The target was a MIP18 family-like domain-containing protein: MVTEEKIRAALKECYDPEIPVNIVDLGLIYDIRIDGDNVEVDMTLTAPGCPMHVPMSEDARQKIEAIDGVKSAKVNVVWDPPWSPERLSSDAKKALGFGA

The starting antibody Fv, with VH and VL each numbered sequentially: VH: QVQLVQSGAEVKKPGASVKVSCKASGYDFKKYQTNWVRQAPGQGLEWMGWIKPYYDYADYAQKVQGRVTMTADTSTSTAYMDLRSLRSDDTAVYYCARGLSYLELLGMDVWGQGTTVTVSS VL: DIVMTQTPLSLSVTPGQPASISCKSSQSLLYGNGINYLYWYLQKPGQPPQLLIYEASNRASGVPDRFSGSGSGTDFTLKISRVEAEDVGIYYCMQMDENPFTFGQGTKVEIK

Co-folded model of the target and the binder:
């Protein structure tokens, strides 16, 4: 059974190329939609217009498609709302020196 | 080699604004936070806030929230602190300090020379 | 705000003798990752502060091994095993656990 929990676990294997924190803990995942065996994810980046969005979204797509039971995955890069550091998980904030 | 150089001393009247610059060299400026810390005459150190140029994001101490804007120009590797509505108790030496990078929790490891701001009526 | 309390506020030391400075925080600085967000600085006369100890116990680059930091949670100590003339100045502890980052009041160390 394809679940949001399994999708998030796979996405935690994806990292930002400049920041050694996974894209889930960075708060880059805006939405996960599951329709049977088909998965769609909306994600963003820490900086608008970053050229790394193609490699990052393709990495995420491949990790999701590797999950048993997933037939297809689509990863959309979205820019609204803009990402901000307030979306960081508590652990990511500590690791990156944001304080509490 | 790693260095922060600040703008010169300022004398201001109450109600005015001051903008202190902090030019970085010898490291990848955008990847490090730049902190601002002030020290009133004969007093201890007071953290005012930081800017992370990579995110174009600043965080301020509550005491100065609303009166301060911290910015950075990555093309010149220069951080700025603009303090408005100056009061006599803003008289202090203002330091910039390089803070944490993505992988290091070293605190404020490199400091500028300080900029004296005097606010007098 | 996390209050950082240093004792003593002033210390006069014979050269070559040890010195010890206590720093107590109003709440634990130990995070679930095992790190204490506690830092020690020295401000020599007429100079900006310089980092001595990060994360409670690690010496910064170039800091002599006569400086050591210890403690966890709310109680921290900076020790200087043999005070030298160049160690004169004001020592501050600082926390980076939460905004605002706060400093202790400072401990002035002098040679007698």

Every structure here was predicted and every statement about binding was inferred from those models, with nothing measured.

The first candidate, VH L105G + VL Y31D, was expected to be a weaker binder than the starting design. It removed a hydrophobic side chain from CDR-H3 and replaced an aromatic ring in CDR-L1 with a short acid. Neither design could be placed reliably on the target, so contacts could not explain the result. The starting design remained the reference, the best design so far and the basis for the next candidate.

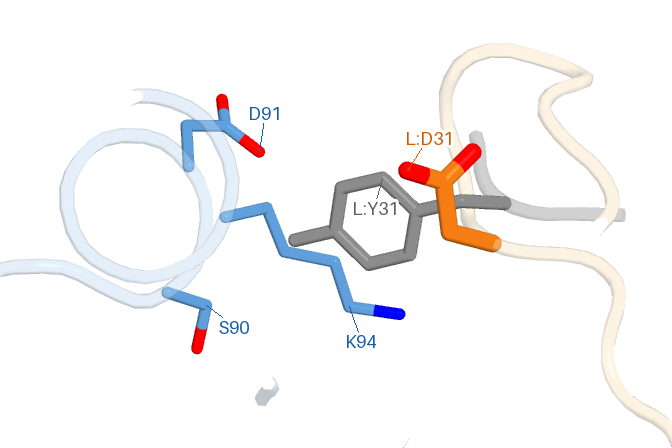
VL Y31D is shown with target S90, D91 and K94, with the old side chain gray, the new one orange and the target residues blue. Dashes in these pictures mark polar contacts in a single prediction; the discussion ignores those that don't recur across predictions.

With VL G32R, predicted binding was stronger. The complex now had a credible arrangement, in which the new CDR-L1 arginine formed a salt bridge with D91 on a target helix. Glycine had no side chain to offer this acid, and the long, positive replacement probably helped anchor the loop. This candidate became the reference.

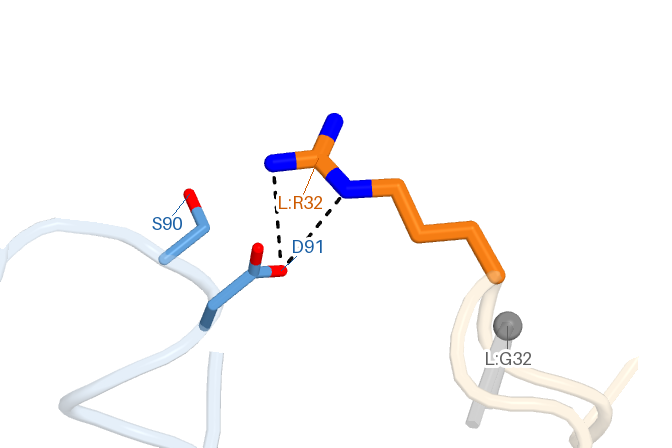
VL G32R is shown with target S90 and D91.

VH Y55F, in CDR-H2, was expected to be a stronger binder and was carried forward. The tyrosine had rested against target I19, W83, P85 and F98. Phenylalanine kept all but P85 in this model, while nearby VH Y57 gained a hydrogen bond to target E86. Such a nonpolar patch plausibly preferred a ring without a hydroxyl, which is costly to bury unpaired.

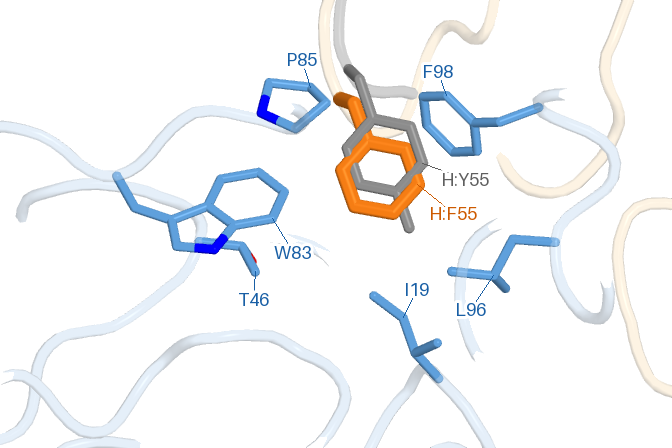
VH Y55F is shown among target I19, W83, P85, L96 and F98.

VL Y31H weakened predicted binding and was dropped. The CDR-L1 tyrosine had lain along target S90, D91 and K94, hydrogen bonding to both the side chain and backbone of D91. Histidine retained only the K94 contact, and the bond from VH Y57 to target E86 also disappeared. The smaller ring apparently could not span the same stretch of helix.

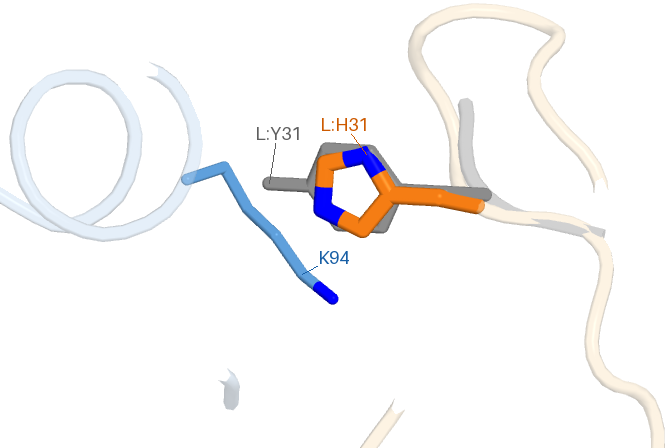
VL Y31H is shown with target K94, with the old binder laid onto the new pose.

Predicted binding was weaker for VH Y57K, so the tyrosine stayed. Its ring in CDR-H2 had covered target P85 and F98 and hydrogen bonded to E86, whereas lysine only grazed F98 and formed no salt bridge with E86. VH K31 gained contact with target E18, but VL Y31 lost part of its hold on D91 and VL D97 lost its backbone bond to target A100. A flexible cation seemed a poor substitute for a flat packing surface.

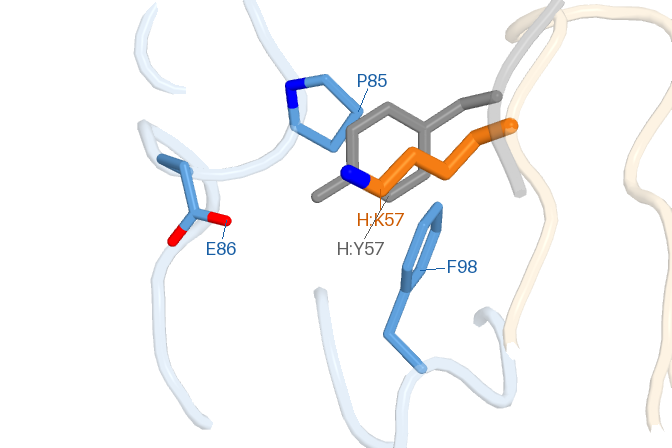
VH Y57K is shown with target P85, E86 and F98.

VL M96D left predicted binding about the same, and the reference was retained. Methionine and aspartate at this CDR-L3 position both merely brushed target G99, consistent with a peripheral role. A new hydrogen bond from VL Y31 to target S90 brought no evident benefit.

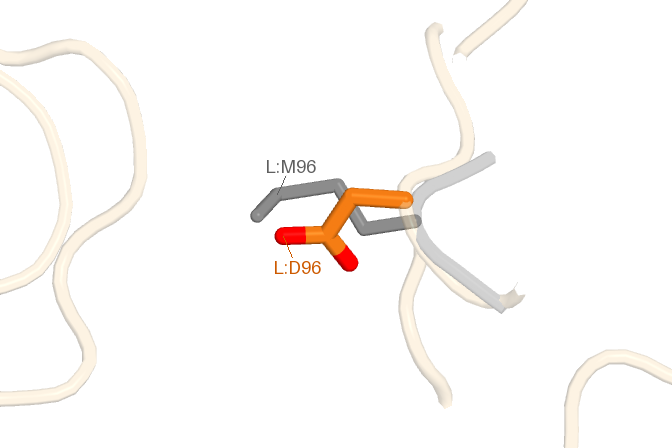
VL M96D is shown with no target residue close enough to draw.

The VH L105I candidate was expected to bind much like the reference and was not adopted. Leucine in CDR-H3 had sat against target G97, while its branched isomer made only glancing contact with K94 and A95. The bond from VH Y57 to target E86 was lost as well, suggesting that this bond alone was dispensable.

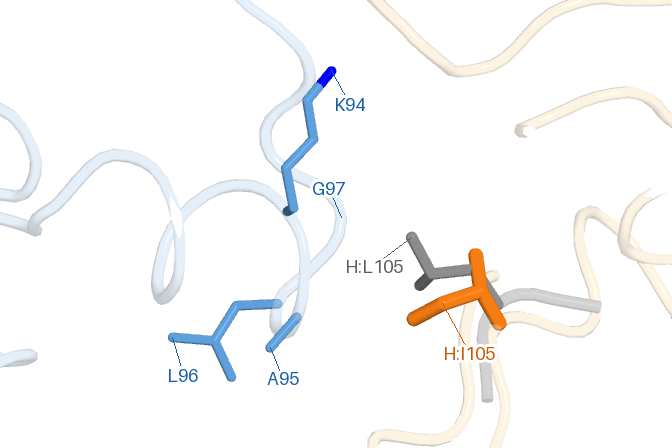
VH L105I is shown beside target K94, A95, L96 and G97.

VH S101K+Y102N made little difference to predicted binding, and neither substitution was kept. In CDR-H3, serine had skimmed target A95, and lysine found no lasting partner. The tyrosine had contacted target I19, P20 and L96, of which asparagine kept only P20. VL Y31 also lost its bond to the target D91 backbone. New packing of VH L103 against target P20 and A95 may have offset these losses.

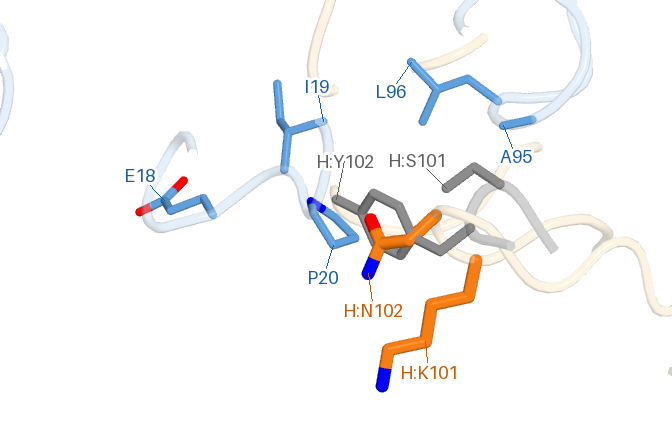
VH S101K+Y102N is shown with target E18, I19, P20, A95 and L96.

VH L100N+Y102I gave stronger predicted binding and became the reference. Asparagine reached target G97, where leucine had made no steady contact. Isoleucine only lightly touched target E18, I19, P20 and L96, giving up the tyrosine's closer packing, while VH L105 settled against target A95 and L96. Removing the bulky ring may have let CDR-H3 fit the helix better, although neither substitution could be credited separately.

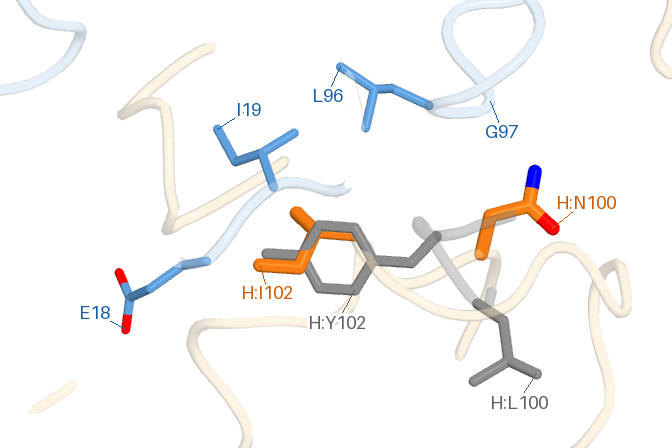
VH L100N+Y102I is shown with target E18, I19, L96 and G97, with the old binder laid onto the new pose.

For VH D59W, predicted binding was essentially unchanged, and the aspartate stayed. Neither side chain engaged the target consistently from this CDR-H2 position, which probably explained the tolerance of such different chemistry. Hydrogen bonds appeared from VL Y31 to target S90 and from VL N99 to the target F98 backbone, without a net gain.

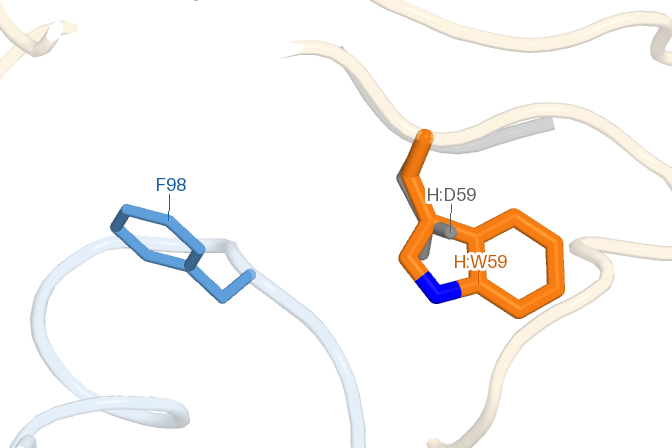
VH D59W is shown with target F98.

VH Y54V was expected to be a weaker binder and was set aside. The CDR-H2 tyrosine had hydrogen bonded to E18 and leaned on E18 and I19 in a target loop. Valine, short and lacking a hydroxyl, kept none of this. VH F55 gained contact with target L96 and VH I102 with target P20, while VH L105 lost L96. These shifts apparently could not replace the tyrosine's combination of reach and polarity.

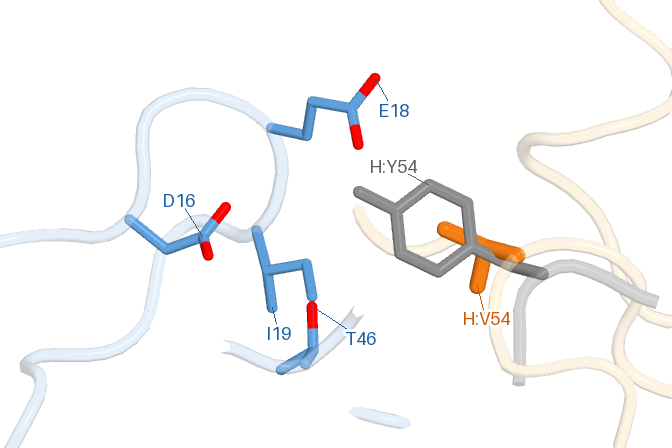
VH Y54V is shown with target D16, E18, I19 and T46.

Predicted binding held level with VH L103V, which was not carried forward. Leucine and valine both rested on target P20, so a smaller aliphatic group seemed sufficient for this CDR-H3 contact with the proline ring.

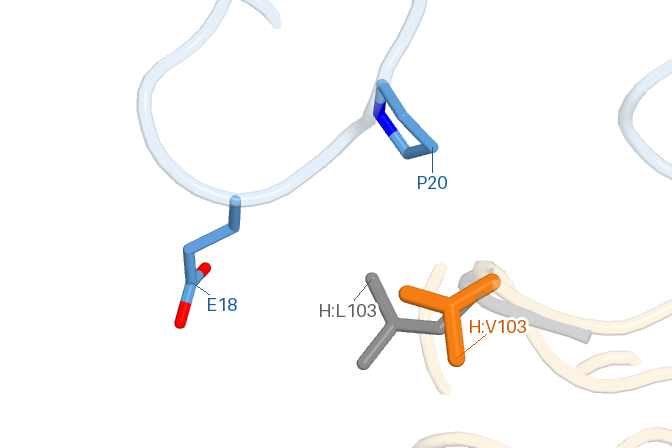
VH L103V is shown beside target E18 and P20.

VL M96D, tried again on the reference that now carried VH L100N+Y102I, strengthened predicted binding and was kept. The position still only brushed target G99, before and after. Elsewhere, VL Y37 gained a hydrogen bond to the target K94 backbone, and VH N100 lost its contact with target G97. The benefit therefore seemed indirect and dependent on the altered CDR-H3, though the contacts did not reveal how.

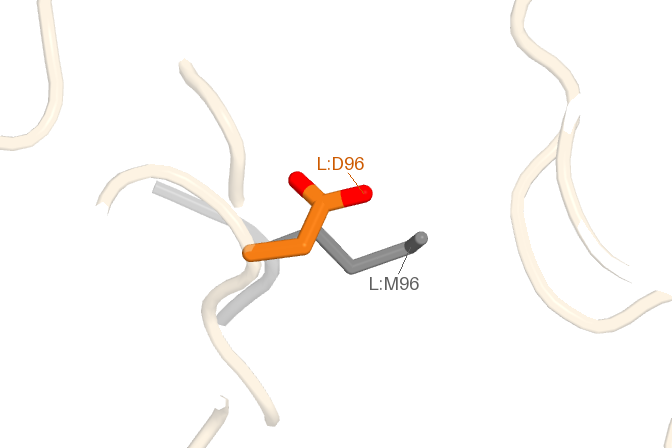
VL M96D is shown alone, as no target residue lies near enough to draw.

With VH W50Y, the candidate was expected to bind about as well as the reference, which stayed in place. Both CDR-H2 rings lay against target F98. Tyrosine added a hydrogen bond to that residue's backbone, while VH Y57 lost its bond to target E86. Either aromatic appeared able to supply the packing.

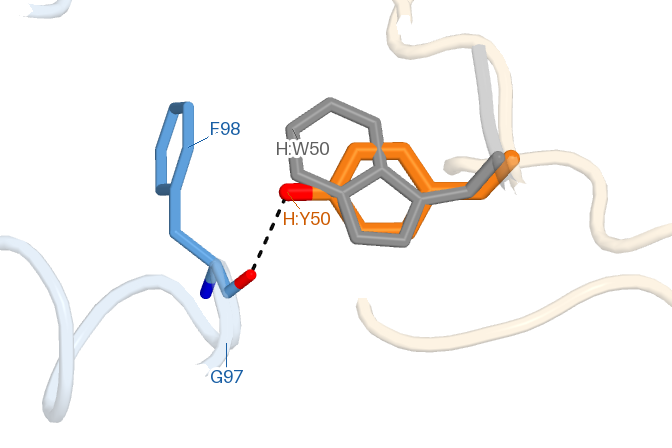
VH W50Y is shown with target G97 and F98.

VH I102W+L105W led to weaker predicted binding and was not retained. VH W102 replaced light contacts with packing on target I19, P20 and L96 and a bond to the E18 backbone. VH W105 added target G97 to the leucine's contacts with A95 and L96, and VH K52 bonded to the G97 backbone. However, VH F55, VH L103 and VL Y31 lost their packing on target P85, P20 and D91, respectively. Together, the two large rings may have gained local contact at the expense of the wider fit.

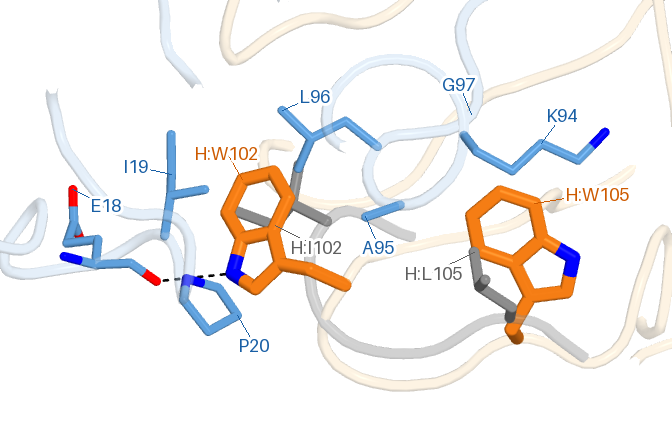
VH I102W+L105W is shown with target E18 to P20 and K94 to G97.

The best design overall carried VH Y55F+L100N+Y102I and VL G32R+M96D, and was expected to be a far stronger binder than the start: VH: QVQLVQSGAEVKKPGASVKVSCKASGYDFKKYQTNWVRQAPGQGLEWMGWIKPYFDYADYAQKVQGRVTMTADTSTSTAYMDLRSLRSDDTAVYYCARGNSILELLGMDVWGQGTTVTVSS VL: DIVMTQTPLSLSVTPGQPASISCKSSQSLLYRNGINYLYWYLQKPGQPPQLLIYEASNRASGVPDRFSGSGSGTDFTLKISRVEAEDVGIYYCMQDDENPFTFGQGTKVEIK

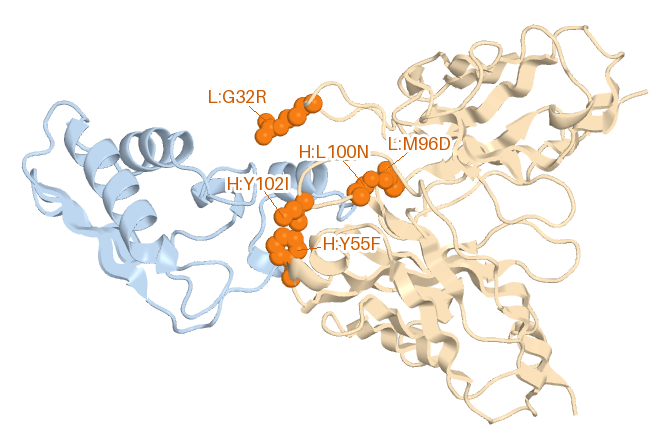
The whole final complex is shown with the target pale blue, the binder pale orange and the side chains that differ from the start as orange spheres.

The predictions favored an aromatic CDR-H2 against the target's nonpolar patch of I19, W83, P85 and F98. This meant phenylalanine at VH 55, tryptophan or tyrosine at VH 50, and tyrosines at VH 54 and 57 that also reached target E18 and E86. VH K52 bonded to the target L96 backbone, and moderate aliphatic side chains at VH 103 and 105 suited target P20, A95 and L96.

The charged part of the target helix favored polar partners: VL Y31 and R32 for D91, and VL Y37 and D97 for K94, with D97 forming a salt bridge. Aspartate at VL 96 helped only alongside VH N100 and I102. The predictions argued against replacing the tyrosines at VL 31, VH 54 and VH 57 with smaller or nonaromatic residues, and against paired tryptophans at VH 102 and 105.